Side-chain substitutions in a nanobody against a CBS domain-containing protein

Our target is a CBS domain-containing protein, with this sequence: MSTTLERPSTDLTVGELMQPPGLQISDDATADTAMDVLLSSGTGHLLVRDEDGRCAGLLTRLHLAPFQARSWYTEHTRVRDIRHDRGPFATASMPVALAATAMRSRGLDAWPVIDHDGHAIGLLTA

The nanobody we start from is: QVQLQESGGGLVQPGGSLRLSCAASGFTVSDYNMSWVRQAPGEGREWVSYIAGDGGTTYYADSVKGRFTIARDNVKNTLYLLMDSLKSDDTAVYYCARYGSPDGNFIFSGSRLVWGQGTQVTVSS

Modelled complex:
Amino acid sequence: MSTTLERPSTDLTVGELMQPPGLQISDDATADTAMDVLLSSGTGHLLVRDEDGRCAGLLTRLHLAPFQARSWYTEHTRVRDIRHDRGPFATASMPVALAATAMRSRGLDAWPVIDHDGHAIGLLTA
Amino acid sequence: QVQLQESGGGLVQPGGSLRLSCAASGFTVSDYNMSWVRQAPGEGREWVSYIAGDGGTTYYADSVKGRFTIARDNVKNTLYLLMDSLKSDDTAVYYCARYGSPDGNFIFSGSRLVWGQGTQVTVSS
Repeated sequence: MSTTLERPSTDLTVGELMQPPGLQISDDATADTAMDVLLSSGTGHLLVRDEDGRCAGLLTRLHLAPFQARSWYTEHTRVRDIRHDRGPFATASMPVALAATAMRSRGLDAWPVIDHDGHAIGLLTA
Repeated sequence: QVQLQESGGGLVQPGGSLRLSCAASGFTVSDYNMSWVRQAPGEGREWVSYIAGDGGTTYYADSVKGRFTIARDNVKNTLYLLMDSLKSDDTAVYYCARYGSPDGNFIFSGSRLVWGQGTQVTVSS
């Protein structure tokens, strides 16, 4: 009982499994800039940062599908005005099993991880 | 003033190799995130490879991993894409792109990507 045994880890937290946050985009950036970044960087998603530096959401190619053709509209629609995945977000101490359940419930393929100040510190992917 | 110019494309047989060059002017390639992107006839643009400005970490699309290598030469201020084991599916116009800021992975509201004019690669059996 008190004997220490070498055994594999049986539980993971989000912080132990999360990826770095990667590319982040201002919520004041335009839809065509967001699309160009996704096309040129190979990422499937962008973390959205508000004017205070806090995570405001996650933007994917699916959210940008209505803006695929470059136009006056895509040059003037801001990221903050596009439907994208907004909070609540994961925390690093959250158990992975709980996070996986929450992601399934909300239909998320990726979930931002934030610190107590609301800044993005990582990304959990399914 | 900021410009990217691709070169090195051409016609090659399957299994062949090519080296694409992207000469940069108006900025230092090692300061920015840079990518290779391709567009095949009748298709949208497809990301190929990415090199980070800080530290030079490289990433590849699954379709090219193990066959293509992204590299840069800071003396010549040039980004390269070394392509080996070329397949017909690699036929496309290849573009290089610069984005982000010198200090990180954040895309400011006024940021715009810089693209080159592209170079044609044709793999024909």

Every structure and every effect on binding described here is a computed prediction, not a measurement.

We begin with tyrosine 99 to aspartate and leucine 113 to aspartate, both in the binder's CDR3 loop, numbering sequentially along each chain. The predicted effect on binding is unfavorable. In the parent, meaning our best design so far, Tyr99 rests on the target's Leu23, Ser40 and Ser41, and Leu113 on its Asp36 and Val37. The candidate has no reliable pose. Burying two charges, one beside target Asp36, is probably costly.

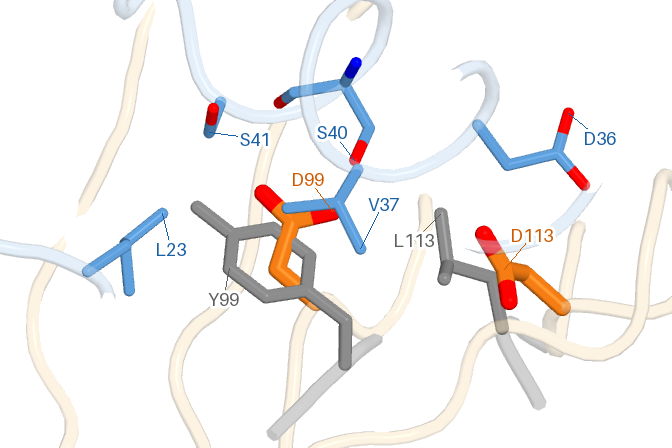
Tyrosine 99 and leucine 113 to aspartate, overlaid on the parent's pose, with old side chains gray, new ones orange, and target Leu23, Asp36, Val37, Ser40 and Ser41 blue. Each close-up shows one of several predicted models, with close polar atoms joined by dashes; the text goes by what most predictions agree on, which may be fewer bonds.

When proline 102 to lysine and serine 111 to glutamine enter the parent, predicted binding declines. Pro102 has no lasting contact and Ser111 only grazes target Thr33, so the contacts do little to explain why the pose becomes uncertain. Losing the proline might loosen the loop.

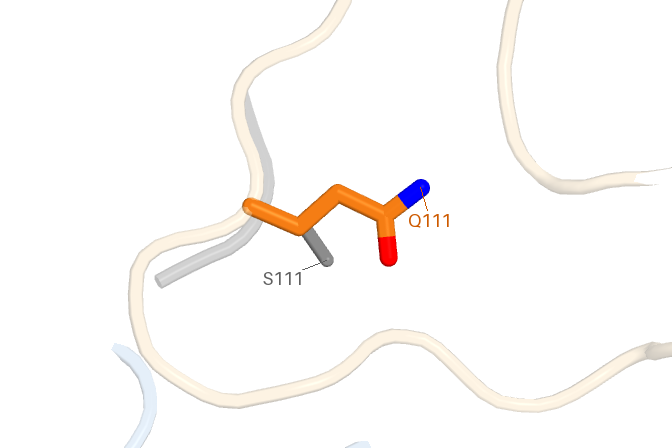
Serine 111 to glutamine, with no target residue near enough to draw.

Isoleucine 107 to glycine seems to hurt modelled binding. The backbone of Ile107 hydrogen bonds with Gln24 and Ser26 on a target strand, while its side chain lies against target Ile25 and Val37. With glycine, the binder cannot be placed with confidence. Glycine could make the same backbone bonds, so the likely losses are nonpolar packing and stiffness.

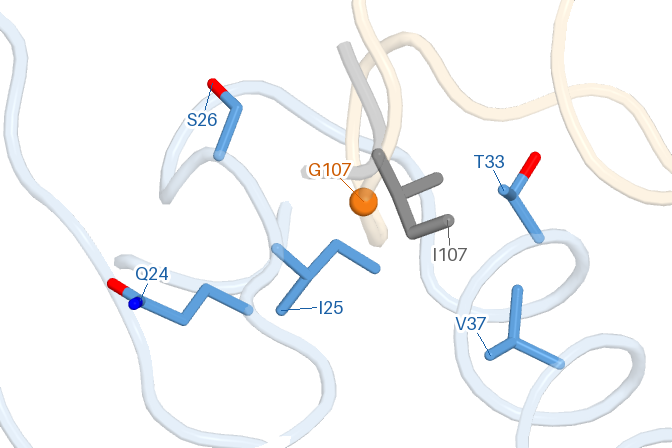
Isoleucine 107 to glycine, overlaid on the parent's pose, with target Gln24, Ile25, Ser26 and Val37.

All told, the phenylalanine 106 to tyrosine candidate is predicted to bind more strongly, and it becomes the parent. Phenylalanine touches the target's Gln24, Ile25, Ser26 and Arg49, while tyrosine keeps Gln24 and Arg49. Extra contact therefore does not explain the gain, though a ring with a hydroxyl may suit those polar neighbors.

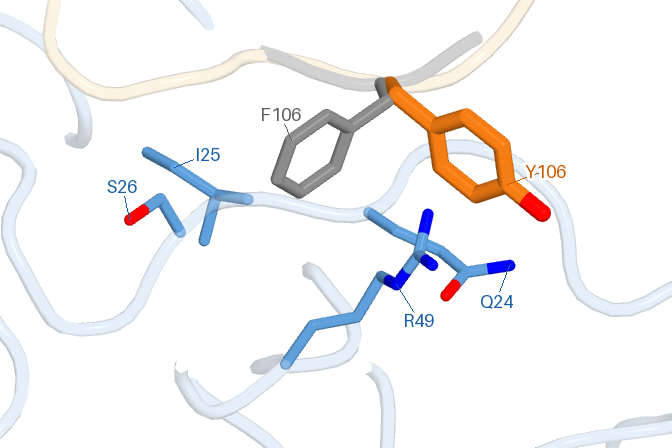
Phenylalanine 106 to tyrosine, with target Gln24, Ile25, Ser26 and Arg49.

Now take tyrosine 50 to arginine, tyrosine 99 to lysine, tyrosine 106 to glycine and phenylalanine 108 to methionine together: the prediction is strongly unfavorable. In the parent, Tyr50 in CDR2 meets target Ser41, Tyr99 hydrogen bonds to the target backbone at Ser40 and Ser41, Tyr106 covers target Gln24 and Arg49, and Phe108 brushes target Ser26. No dependable pose remains. With four rings removed and two positive charges added, we cannot single out a cause.

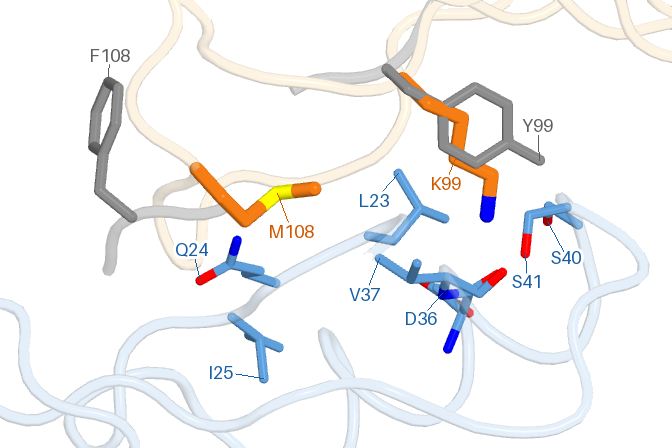
Tyrosine 99 to lysine and phenylalanine 108 to methionine, overlaid on the parent's pose, with target residues including Leu23, Ile25, Ser40 and Ser41.

When tyrosine 106 to arginine is introduced, computed binding declines. The binder adopts a different pose, in which residue 106 leaves target Gln24 and Arg49, forms a salt bridge with target Asp32 and lies against the like-charged target Arg70. Repulsion from Arg49 may disfavor the original arrangement.

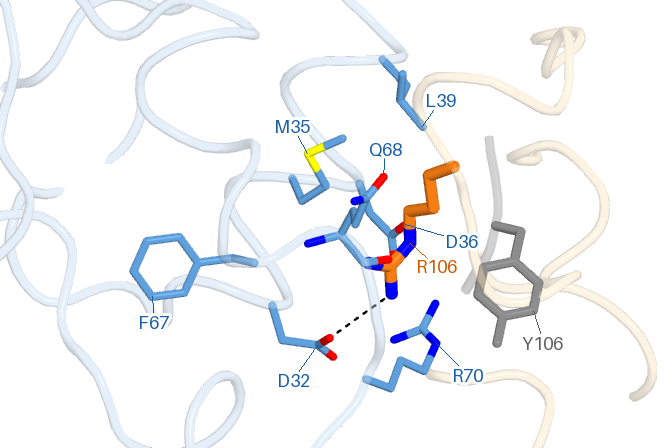
Tyrosine 106 to arginine, with the parent overlaid on the new pose near target Asp32, Asp36 and Arg70.

Isoleucine 107 to leucine appears to hurt predicted binding badly. Isoleucine pairs with the target strand and fits against target Ile25 and Val37, whereas its isomer yields no trustworthy pose. Both are hydrophobic, so shape probably matters: isoleucine branches next to the backbone, which favors an extended strand.

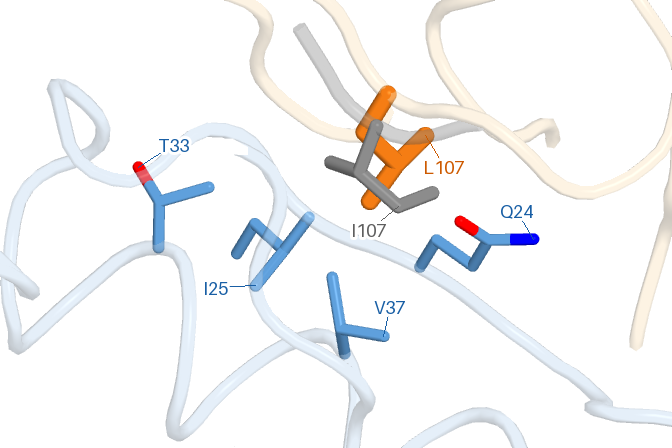
Isoleucine 107 to leucine, with target Gln24, Ile25, Thr33 and Val37.

Overall, the serine 35 to valine candidate is expected to bind far more weakly. Ser35, in CDR1, hydrogen bonds to the backbone of target Ser40, and with valine the binder's placement is unresolved. Valine has no hydroxyl for that bond, and its bulk may crowd the end of the target helix.

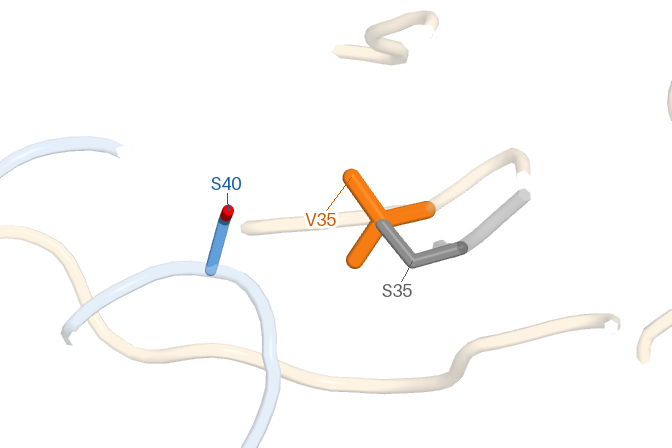
Serine 35 to valine, with target Ser40.

For asparagine 105 to serine, the computed verdict is unfavorable. Asn105 lies against target Gly22 and Leu23 and shares a backbone hydrogen bond with target Gln24. Serine retains only a faint touch on Gln24. Perhaps the shorter side chain cannot hold this part of CDR3 against the strand.

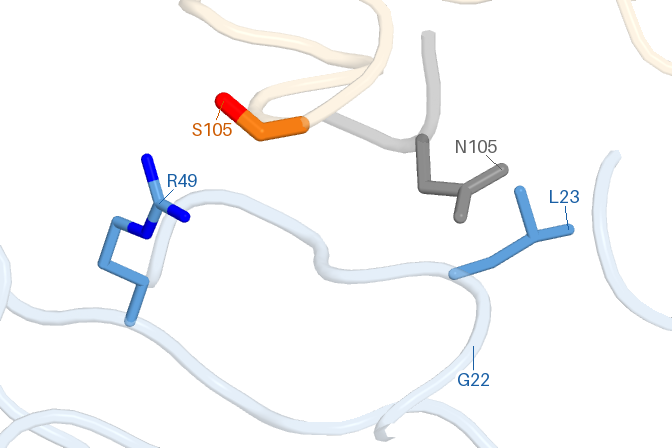
Asparagine 105 to serine, with target Gly22, Leu23 and Arg49.

When leucine 113 to valine goes in, predicted binding improves greatly, and we carry it forward. In this parent leucine contacts target Asp36, while valine reaches both Asp36 and Val37 on the target helix. Elsewhere, Ile107 gains target Leu23, Trp47 and Tyr50 lose their packing on target Ser40 and Ser41 respectively, and Tyr99 loses its bond to the Ser40 backbone. A compact, branched side chain may let the loop settle better on the helix.

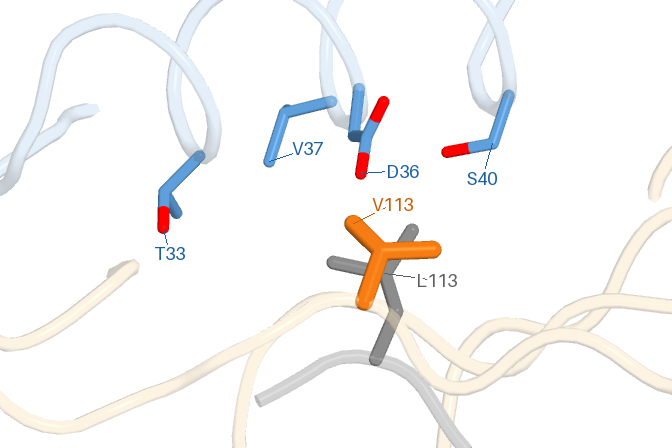
Leucine 113 to valine, with target Thr33, Asp36, Val37 and Ser40.

Asparagine 105 to phenylalanine seems to weaken modelled binding. The position keeps target Leu23 and the backbone bond with Gln24 but loses Gly22. Binder Ile107 also lets go of Leu23, although binder Arg45 gains a salt bridge with target Asp36. Serine and phenylalanine both give up Gly22, suggesting that asparagine fits this spot particularly well.

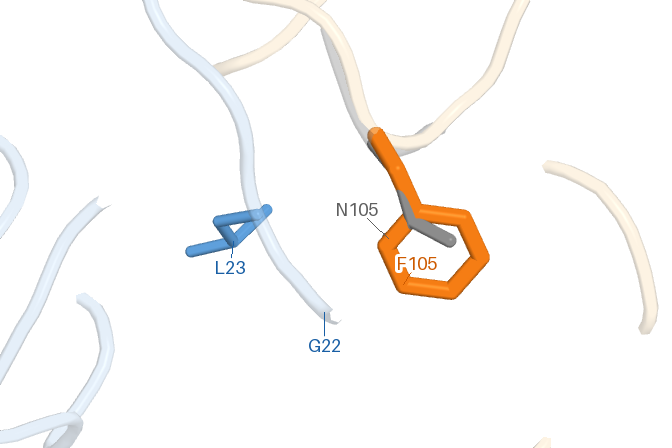
Asparagine 105 to phenylalanine, with target Gly22 and Leu23.

Taken as a whole, the candidate with tyrosine 50 to phenylalanine, tyrosine 99 to phenylalanine, asparagine 105 to tyrosine and isoleucine 107 to leucine is predicted to bind more weakly. The pose changes. Both new phenylalanines sit on the target helix at Asp36 and Ser40, while binder residues 105 and 107 lose their strand bonds and all steady contact. Leucine 107 is a suspect, given its effect alone.

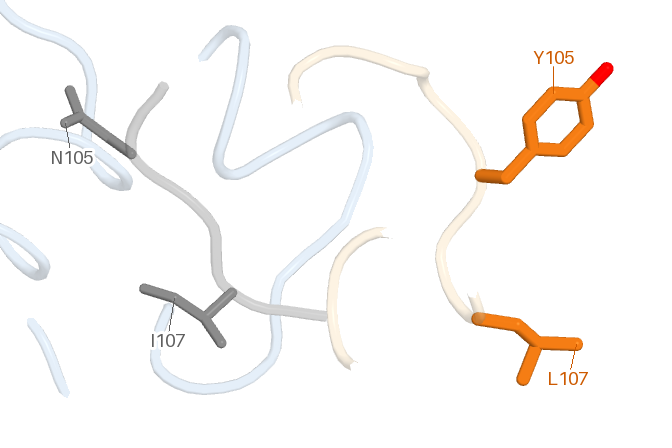
Isoleucine 107 to leucine and asparagine 105 to tyrosine, with the parent overlaid on the new pose and no target residue near enough to draw.

Next is isoleucine 107 to tryptophan: strongly unfavorable in the prediction. The parent's isoleucine nestles among target Leu23, Ile25 and Val37, and tryptophan gives no convincing pose. Smaller, isomeric and larger replacements all fare worse, which points to a close fit between the target's strand and helix.

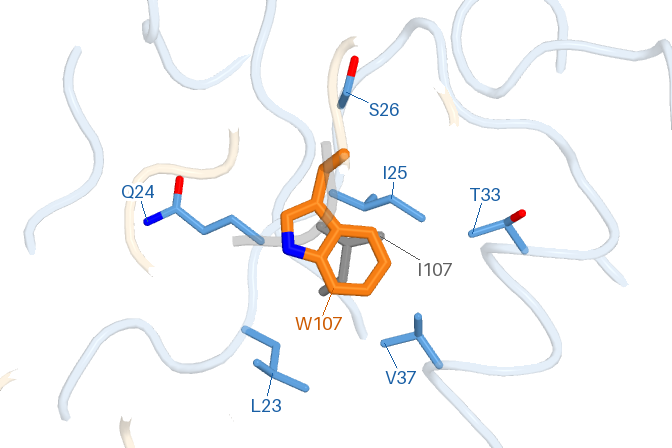
Isoleucine 107 to tryptophan, with target residues including Leu23, Ile25 and Val37.

When tyrosine 99 to asparagine and serine 109 to proline arrive together, computed binding improves, giving us a new parent. Asn99 trades the ring's packing on target Leu23, Ser40 and Ser41 for a hydrogen bond to Ser40. Pro109 keeps target Asp28, adds target Ser26 and may stiffen the loop. The binder's own Val37 and Tyr50 pick up target Leu39 and Ser41 respectively, while Ile107 loses Leu23. Either substitution, or both, could be responsible.

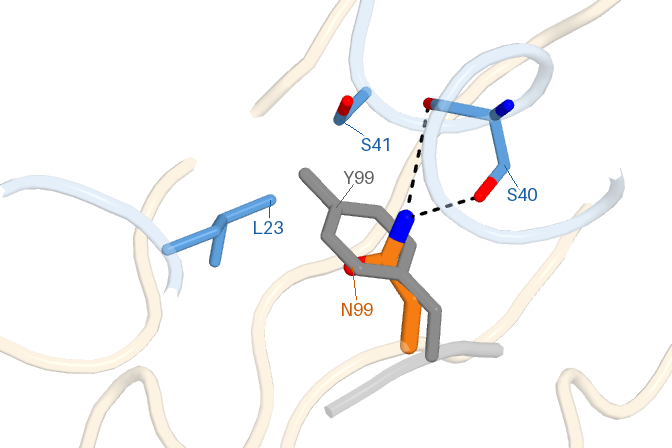
Tyrosine 99 to asparagine, with target Leu23, Ser40 and Ser41.

Asparagine 99 to isoleucine seems hardly to matter for predicted binding, so the parent stays. The hydrogen bond to target Ser40 gives way to packing on target Val37, Ser40 and Ser41. Binder Arg45 gains a salt bridge to target Asp36 and Asn105 gains target Gly22, while Tyr106 loses target Ile25. These exchanges apparently balance.

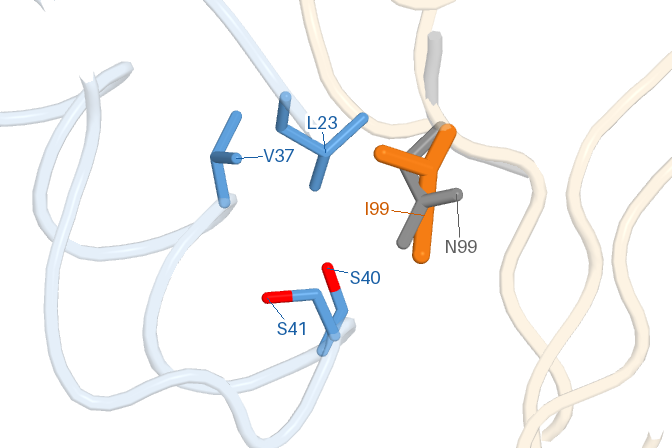
Asparagine 99 to isoleucine, with target Leu23, Val37, Ser40 and Ser41.

All told, the candidate combining asparagine 99 to isoleucine, aspartate 103 to asparagine, serine 111 to glutamine and valine 113 to threonine is predicted to bind more strongly, and all four are kept. Ile99 again swaps a hydrogen bond for packing on target Ser40 and Ser41. Residue 103 has no stable contact either way, and residue 111 exchanges a backbone bond to target Thr33 for glancing contacts.

Where Val113 rests on target Asp36 and Val37, Thr113 hydrogen bonds to Asp36 and Ser40. Binder Trp47 also gains a bond to the backbone of target Ser41, and some packing shifts elsewhere. Threonine offers valine's shape plus a hydroxyl, a plausible match for this polar helix face, but no candidate tests it alone.

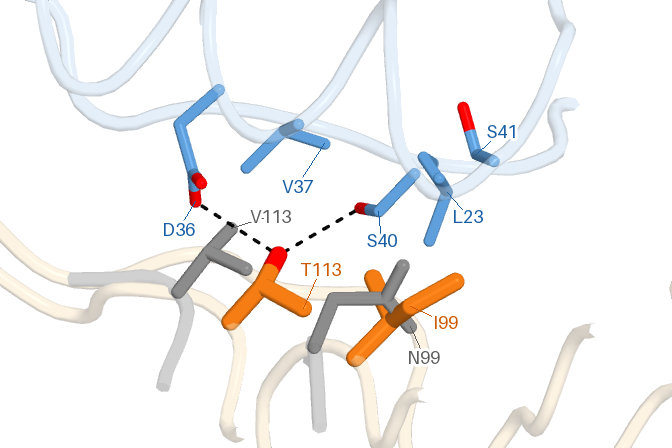
Valine 113 to threonine and asparagine 99 to isoleucine, with target Leu23, Asp36, Val37, Ser40 and Ser41.

For tyrosine 50 to phenylalanine with glycine 110 to alanine, the predicted effect is unfavorable. Either ring contacts target Ser41, and alanine loses only glycine's light touch on target Thr33. The contacts leave this unexplained, though the hydroxyl or glycine's backbone freedom may matter.

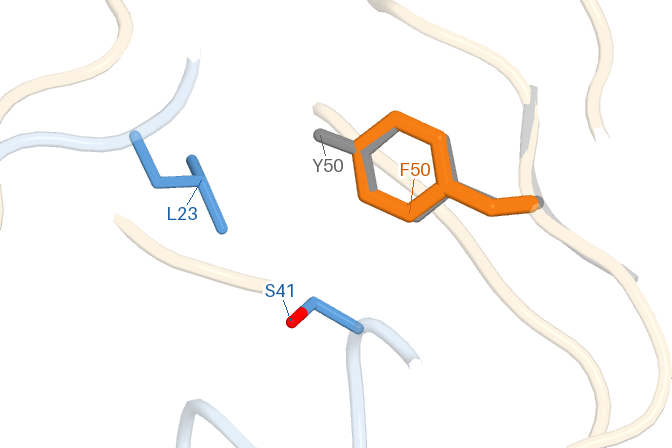
Tyrosine 50 to phenylalanine, with target Leu23 and Ser41.

Our best design thus differs from the start by Ile99, Asn103, Tyr106, Pro109, Gln111 and Thr113. It has a confidently modelled interface and is predicted to bind far better than the starting nanobody. Its sequence is: QVQLQESGGGLVQPGGSLRLSCAASGFTVSDYNMSWVRQAPGEGREWVSYIAGDGGTTYYADSVKGRFTIARDNVKNTLYLLMDSLKSDDTAVYYCARIGSPNGNYIFPGQRTVWGQGTQVTVSS

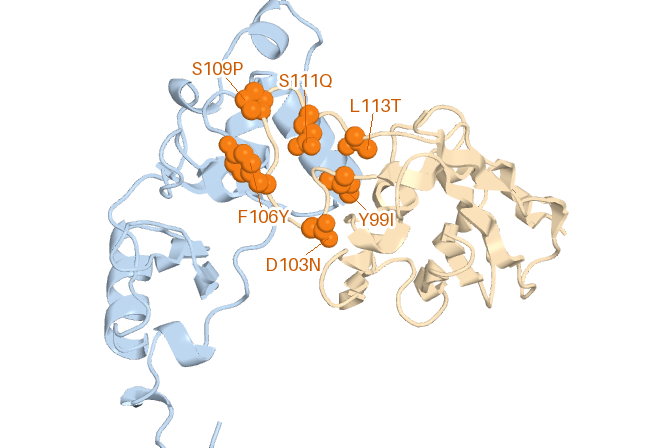
The whole final complex, with the target pale blue, the binder pale orange and side chains that differ from the start as orange spheres.

So what does this target want? Along its strand, the predictions favor a CDR3 that pairs backbone to backbone with target Gln24 and Ser26. They prefer asparagine at binder position 105, tyrosine at 106 beside target Arg49, and especially isoleucine at 107 against target Ile25 and Val37. Proline fits at 109, although its benefit is seen only in combination.

Along the target helix, they favor serine at binder position 35, bonded to the backbone of target Ser40, and a small branched residue at 113, valine or threonine. Position 99 accepts asparagine and isoleucine about equally. In the best design, binder Arg112 adds salt bridges to target Asp32 and Asp36, while binder Arg45, Trp47, Tyr50 and Trp115 surround the end of the helix.

The predictions argue against glycine, leucine or tryptophan at 107, valine at 35, serine or phenylalanine at 105, and arginine at 106. Charged residues at 99 and 113 also look best avoided, though that evidence comes only from combined substitutions.